A nanobody against the helical face of CsbD

A single methionine stood out among the alanines, glutamates and lysines of the binding site on general stress protein CsbD from Bdellovibrionota. A nanobody directed at this site was edited in steps, each made on and compared with the best design so far, called the working design. Nothing was measured experimentally: structures and binding effects alike were computational predictions.

Target sequence: MTKKFENLTAWKPKKLRILRNNLNNRMSSFASKGSDAKDLQKSNMLFGLSEEQCAELLAEVKAILKSQVVRSVSE

Starting nanobody: QLQLVESGGGLVQAGGSLRLSCTASGSTLSMGWFRQGPGKEREFVAYINRDGSRTYYADSVKGRFTISRDNAKNTLYLQMNSLKSEDTAVYYCAAYGFSRGPVYEVWGKGTRVTVSS

Predicted complex (target, then binder):
């Protein structure tokens, strides 16, 4: 979680939306019963993150995206 | 259910300072402040992550406002210095919560700040 996500405010909105979507999908996987929630490939950006870590990151990404809502230019 | 209650709003002269507080009924993830001025859309002011290690400010308040939190008290703060008339607004506290399932959003009812010239 540390290096990869340290500068989220510098990410372009499109990249943040992709991360948010990945996190939403991951949170859904944690909510459903089964071992599939734990089997990410090492190349996945969310590899190694616990459910709580994903929830914290999702909340941060949502907050940053909400802070950018007044940007009317496509980004 | 998680509840947020803002306080500290009031009437203040331009150039003055004011500190807003927002007390949550339980622990939260990221928290933030938003504001809505007369005839305007609600706009972002500042956010802070769970442990306070990362903060972000709207350009219009950078250098004048400071967001902080005290997790032992479940309280979010906004220190507002060098206030201007354009800072006149209802200020809303927002937070994300997590208990089991999706991350959810909650808002306070707001506290009014009026900056007179």
């Amino acid at each position: 979680m540390t290096k990869k996500f340290e500068n989220l405010t510098a990410w372009k909105p499109k990249k943040l939306r992709i991360l948010r979507n990945n996190l939403n999908n991951r949170m859904s996987s944690f909510a459903s019963k089964g071992s599939d929630a734990k089997d990410l490939q090492k190349s996945n950006m969310l590899f190694g993150l616990s459910e709580e870590q994903c929830a914290e990151l999702l909340a941060e990404v949502k907050a940053i995206l909400k802070s950018q809502v007044v940007r009317s230019v496509s980004e | 259910q998680l509840q947020l209650v803002e306080s500290g709003g009031g009437l203040v002269q331009a150039g003055g300072s004011l500190r807003l507080s927002c007390t949550a009924s339980g622990s939260t993830l990221s928290m933030g402040w938003f504001r809505q001025g007369p005839g305007k859309e609600r706009e972002f002011v500042a956010y802070i992550n769970r442990d306070g290690s990362r903060t972000y400010y709207a350009d219009s308040v950078k250098g004048r406002f400071t967001i902080s939190r005290d997790n032992a008290k479940n309280t979010l703060y906004l220190q507002m210095n060098s206030l201007k008339s354009e800072d006149t607004a209802v200020y809303y506290c927002a937070a994300y919560g997590f208990s089991r399932g999706p991350v959810y959003e909650v808002w306070g009812k707001g506290t009014r700040v009026t900056v007179s010239s």

Numbering is sequential along each chain and follows no antibody scheme. At the start, binder F98 lay against that methionine, target M27, while binder L29, S30, Y47, Y96 and V103 covered a helical face bearing target A55, A59 and A63. Binder R50 formed salt bridges with target E52 and E56, binder R54 with target E60, and binder E105 with target K66.

Step 1. The edit of S to R at position 30 was predicted to weaken binding. Serine had rested against target A59, and the variant could not be placed reliably. A long, charged side chain may have been hard to accommodate beside that alanine, and serine was retained.

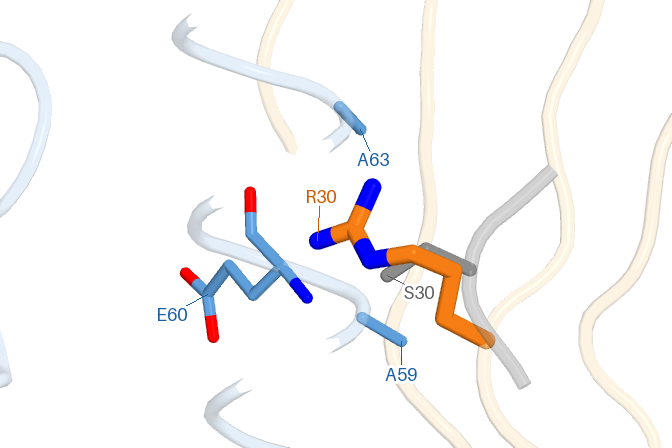
S to R at position 30, with the old side chain in gray, the new one in orange, and target A59, E60 and A63 in blue. Only one of the repeated predictions is pictured each time, with dashes for its possible hydrogen bonds; the discussion ignores those that don't recur across predictions.

Step 2. Combining L to F at position 29 with R to S at position 50 left predicted binding about the same. Leucine had covered target A55, E56 and A59, whereas phenylalanine only grazed target E52. Serine replaced the arginine's salt bridges with hydrogen bonds to target E56. The binder shifted, and new contacts elsewhere may have offset the losses. Neither edit was kept.

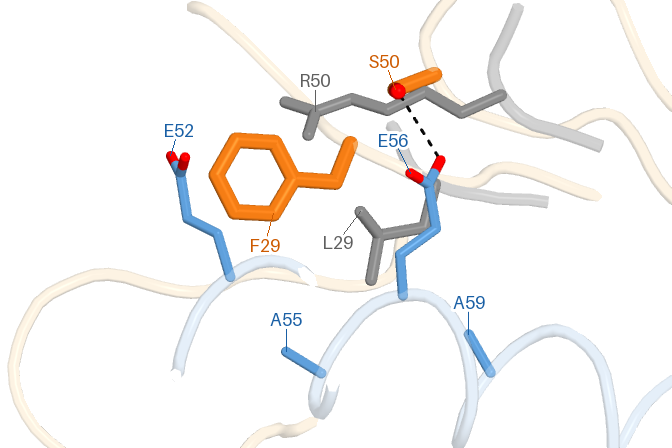
L to F at position 29 and R to S at position 50, with target E52, A55, E56 and A59.

Step 3. With S to H at position 30 and Y to H at position 47, predicted binding was much weaker. The original residues had met target A59, E60, A63 and I64. No dependable arrangement emerged for the variant, so the loss could not be traced to either histidine, and both were discarded.

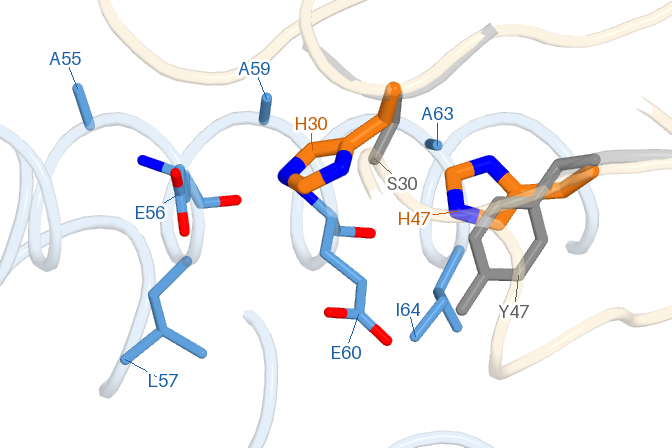
S to H at position 30 and Y to H at position 47, overlaid on the earlier pose near target A59, E60, A63 and I64.

Step 4. Changing Y to D at position 96 was expected to reduce affinity sharply. Tyrosine had lain across target A59, K62 and A63, and the aspartate variant had no well-defined placement. Putting a short, charged group over the alanines probably sacrificed nonpolar contact and made water costly to displace. Tyrosine stayed.

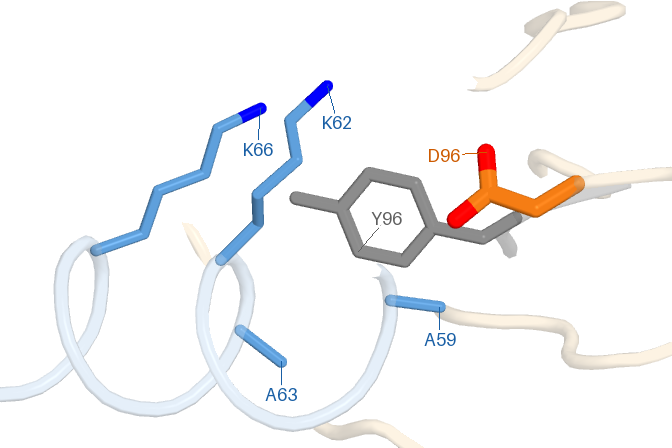
Y to D at position 96, with target A59, K62, A63 and K66.

Step 5. Together, Y to W at position 96 and F to V at position 98 were predicted to strengthen binding. Tryptophan kept the tyrosine's partners and also reached target K66, while valine gave up target M27, E51 and A55. The backbone of binder V103 gained a hydrogen bond to target K62. The larger ring was a plausible contributor, although its effect was not isolated. Both edits entered the working design.

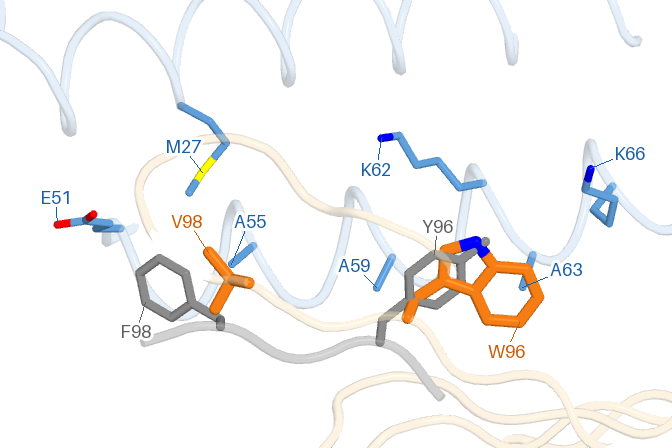
Y to W at position 96 and F to V at position 98, with target M27, E51, A55, A59, K62, A63 and K66.

Step 6. After Y to L at position 47, predicted binding was stronger. Leucine retained contact with target A63 and I64 but lost the tyrosine's hydrogen bond to target E60, which now bonded to binder Y56. A compact hydrophobic residue apparently suited this patch, with a neighbour satisfying the glutamate. Leucine was carried forward.

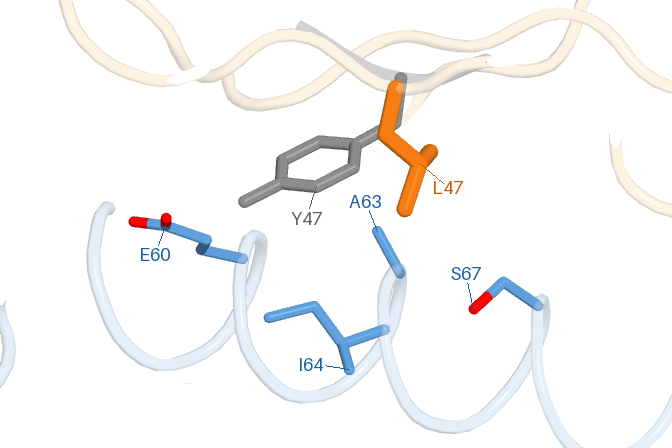
Y to L at position 47, with target E60, A63, I64 and S67.

Step 7. The pairing of W to N at position 96 and V to Y at position 103 was far inferior by the score. Asparagine merely brushed target A59, and tyrosine met target A55 and L58 without the backbone hydrogen bond to target K62. The binder shifted, and its L29 and S30 left target A59, suggesting poorer coverage of the helix. The pair was dropped.

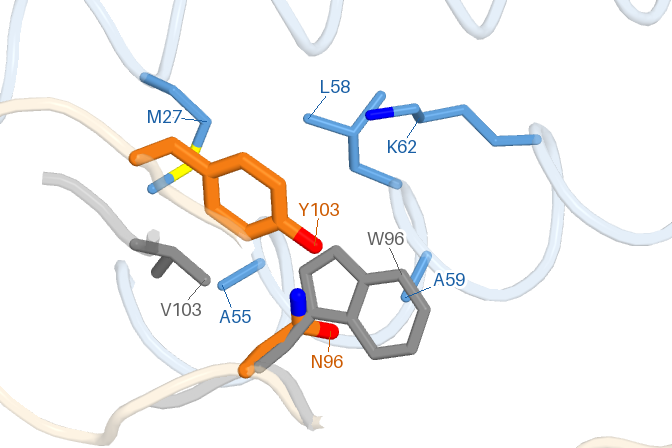
W to N at position 96 and V to Y at position 103, with the old binder overlaid on the new pose near target A55, L58, A59 and K62.

Step 8. The edit of S to P at position 30 was predicted to weaken binding greatly. Proline extended the serine's contact from target A59 to E60 and A63, but binder L29 lost target A55 and binder W96 lost target A59. Its constrained backbone may have disturbed these neighbours, and it was not adopted.

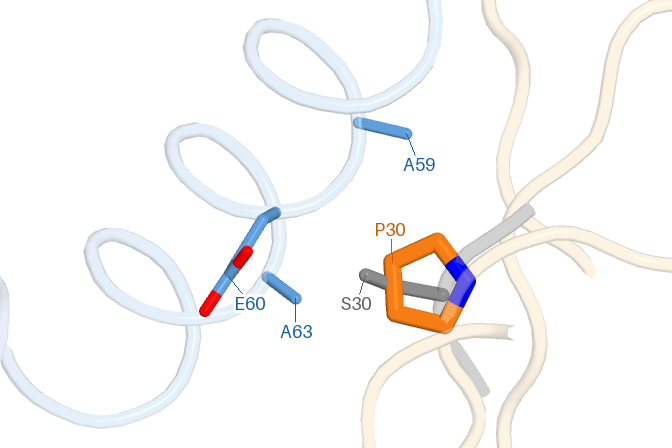
S to P at position 30, with target A59, E60 and A63.

Step 9. Changing W to Q at position 96 and V to M at position 103 gave much weaker predicted binding. Tryptophan and valine had jointly covered target L58, A59, K62, A63 and K66. Flexible replacements may have matched that surface poorly, but the modelled complex was too uncertain to show how. The working design stood.

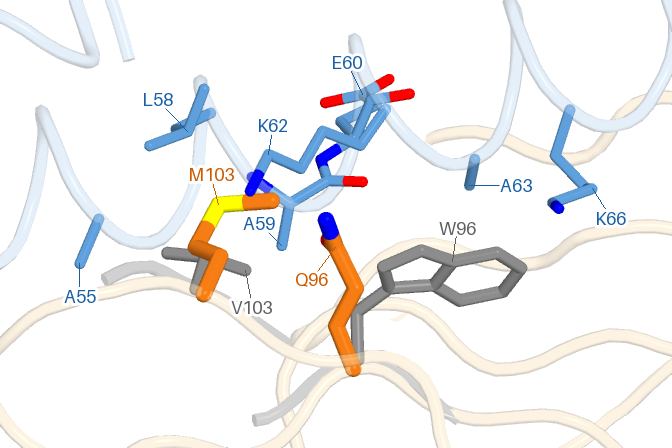
W to Q at position 96 and V to M at position 103, overlaid on the earlier pose near target L58, A59, K62, A63 and K66.

Step 10. The edits S to M at position 30 and V to Y at position 98 were expected to enhance affinity. Methionine spread from target A59 to E60 and A63. Where valine had only skimmed target A55, tyrosine settled against target M27, E51 and A55 and hydrogen-bonded to that glutamate. Fuller coverage at either position could explain the gain, and both edits were kept.

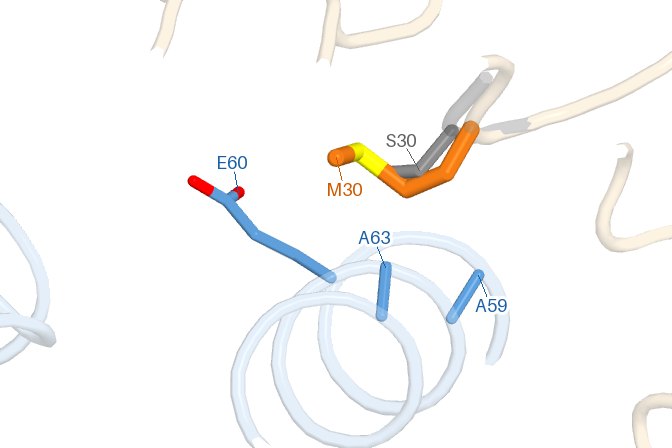
S to M at position 30, with target A59, E60 and A63.

Step 11. A variant with R to A at position 54 and Y to A at position 98 was inferior by the score. The first edit removed the salt bridge to target E60. The second lost target M27 and E51, leaving only faint contact with target A55. Either loss could have mattered, and neither alanine was retained.

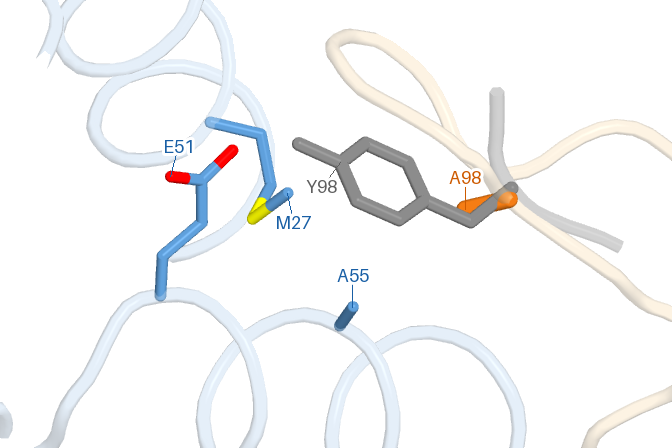
Y to A at position 98, with target M27, E51 and A55.

Step 12. With L to Y at position 47 and E to D at position 105, predicted binding was far weaker. Tyrosine stayed against target A63 and added a hydrogen bond to its backbone. Aspartate, one methylene shorter than glutamate, seemed unable to sustain the salt bridge to target K66. Both edits were set aside.

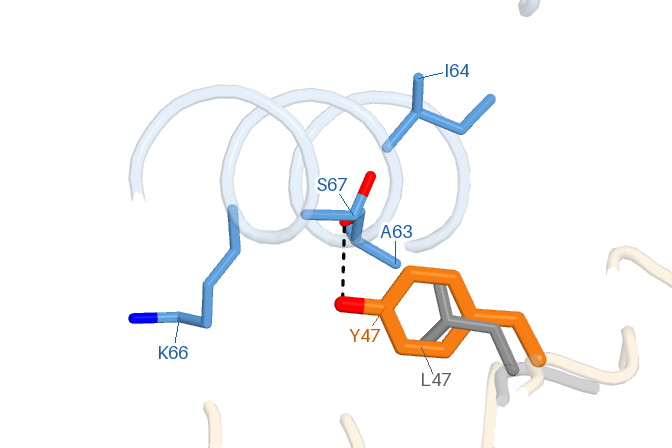
L to Y at position 47, with target A63, I64, K66 and S67.

Step 13. The edit of W to M at position 96 was expected to reduce affinity. Methionine still covered target A59, K62 and A63 but missed K66, and binder F34 lost target S67. Hydrophobic character alone appeared not to replace the broad ring, so tryptophan remained.

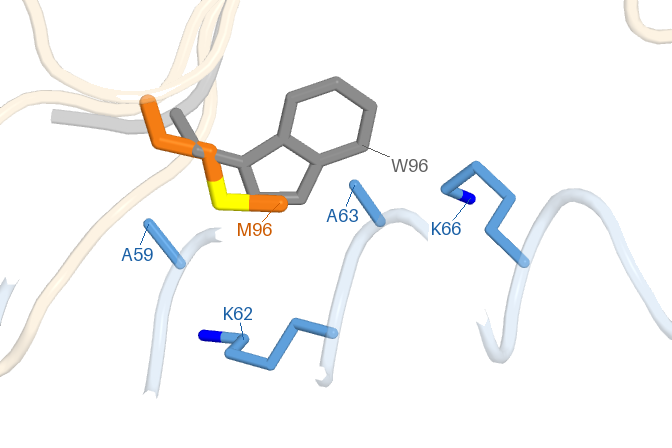
W to M at position 96, with target A59, K62, A63 and K66.

Step 14. Introducing M to R at position 30 with R to E at position 54 was predicted to weaken binding severely. The new arginine formed a salt bridge with target E60 but left target A59. At position 54, attraction to target E60 gave way to a likely repulsion, and binder Y56 lost its hydrogen bond to the same residue. The working design was unchanged.

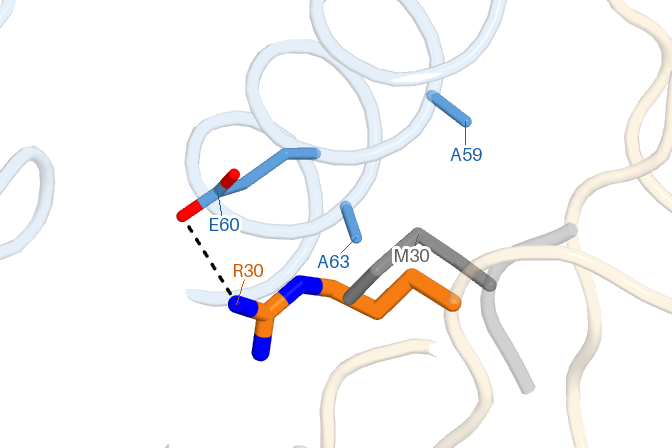
M to R at position 30, with target A59, E60 and A63.

Step 15. On its own, L to Y at position 47 was inferior by the score. Tyrosine added a hydrogen bond to the backbone of target A63 and contact with target S67, so the contacts did not explain the decline. Leucine stayed, in agreement with step 6. The larger loss in step 12 suggested a further cost from aspartate at position 105.

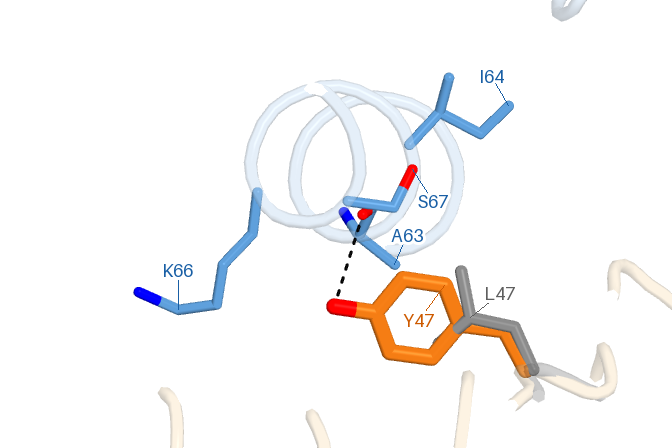
L to Y at position 47, beside target A63, I64, K66 and S67.

Step 16. The edits W to V at position 96 and V to T at position 103 were expected to reduce affinity greatly. The new valine reached only target A59 and threonine only target A55. Neither engaged target K62, and the backbone hydrogen bond to it disappeared. Reduced coverage of the helix was the probable cause, and the pair was discarded.

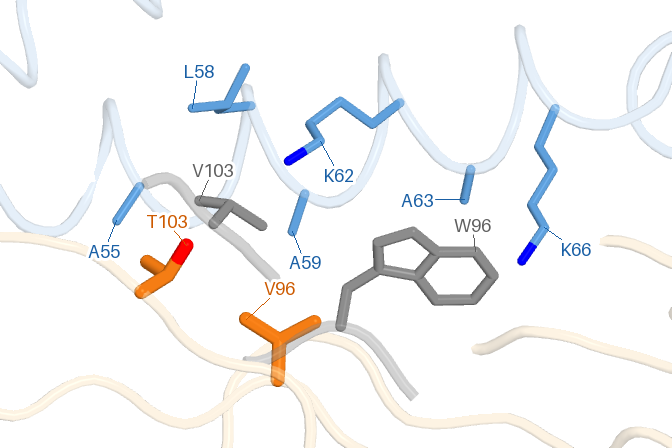
W to V at position 96 and V to T at position 103, with target A55, L58, A59, K62, A63 and K66.

Step 17. Following R to K at position 54 and Y to H at position 98, predicted binding was essentially unchanged. Lysine preserved the salt bridge to target E60 and added hydrogen bonds to the backbone of target F5 and E6. Histidine still lay against target M27, E51 and A55, though without the tyrosine's hydrogen bond. Conserving a positive charge and a ring seemed sufficient, but the edits were not adopted.

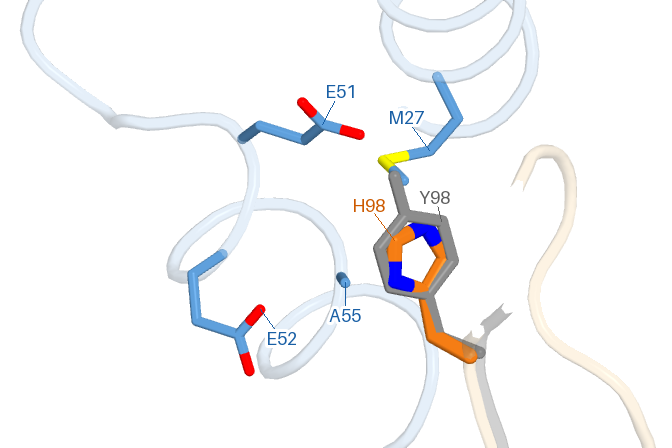
Y to H at position 98, with target M27, E51, E52 and A55.

Step 18. Combining L to I at position 29 with L to D at position 47 made predicted binding much weaker. Binder L29 had touched target A55, E56 and A59, and binder L47 had touched target A63. The variant lacked a trustworthy placement. A carboxylate facing an alanine near target E60 was plausibly unfavorable, although isoleucine may also have contributed. Both leucines remained.

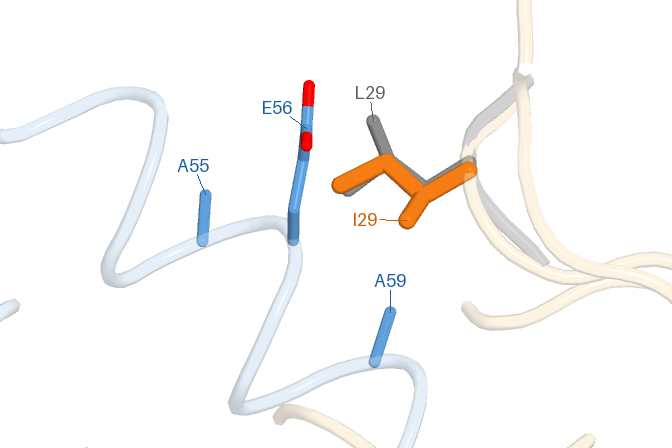
L to I at position 29, overlaid on the earlier pose near target A55, E56 and A59.

Step 19. Together, L to Y at position 47 and E to S at position 105 were predicted to weaken binding. Tyrosine made the same contacts as in step 15, while serine lost the salt bridge to target K66. The decline resembled that with tyrosine alone, so losing this bridge did not by itself explain step 12. Neither edit was carried forward.

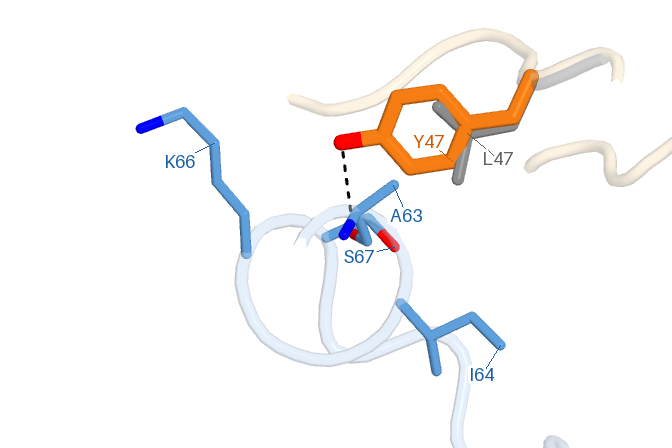
L to Y at position 47, shown with target A63, I64, K66 and S67.

The best design overall was the one reached in step 10, which differed from the start by M30, L47, W96 and Y98. Its predicted binding was far stronger than that of the starting nanobody, and its interface was modelled with moderate confidence.

Final nanobody: QLQLVESGGGLVQAGGSLRLSCTASGSTLMMGWFRQGPGKEREFVALINRDGSRTYYADSVKGRFTISRDNAKNTLYLQMNSLKSEDTAVYYCAAWGYSRGPVYEVWGKGTRVTVSS

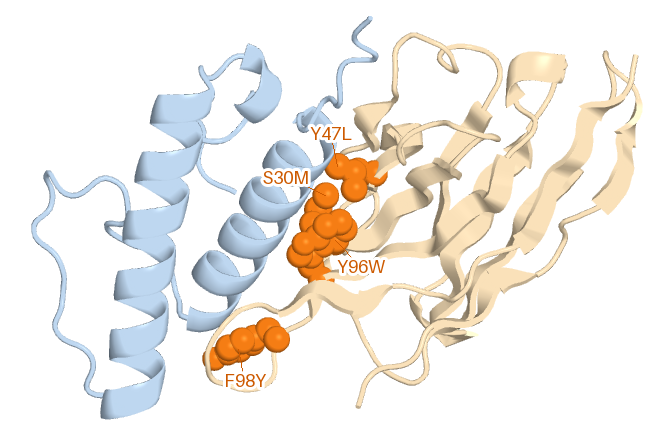
The whole final complex, with the target in pale blue, the binder in pale orange and side chains that differ from the start as orange spheres.

The predictions favored a binder that covered target A55, A59 and A63 with largely nonpolar side chains. They preferred a broad aromatic residue at binder position 96, with tryptophan reaching from target A59 to K66, and leucine over tyrosine at position 47. Methionine at position 30 and tyrosine at position 98 were favored as a pair, and histidine appeared tolerable as the ring beside target M27. Binder V103 contributed a backbone hydrogen bond to target K62, although it was never edited alone.

Around this core, the predictions favored a positive residue at binder position 54, facing target E60. The salt bridges from binder R50 and E105 remained, with less evidence that they were needed. The choices to avoid were smaller or polar replacements for the ring at position 96, and proline or arginine at position 30. Evidence from paired edits also argued against acidic residues at positions 47 and 54 and against aspartate at position 105.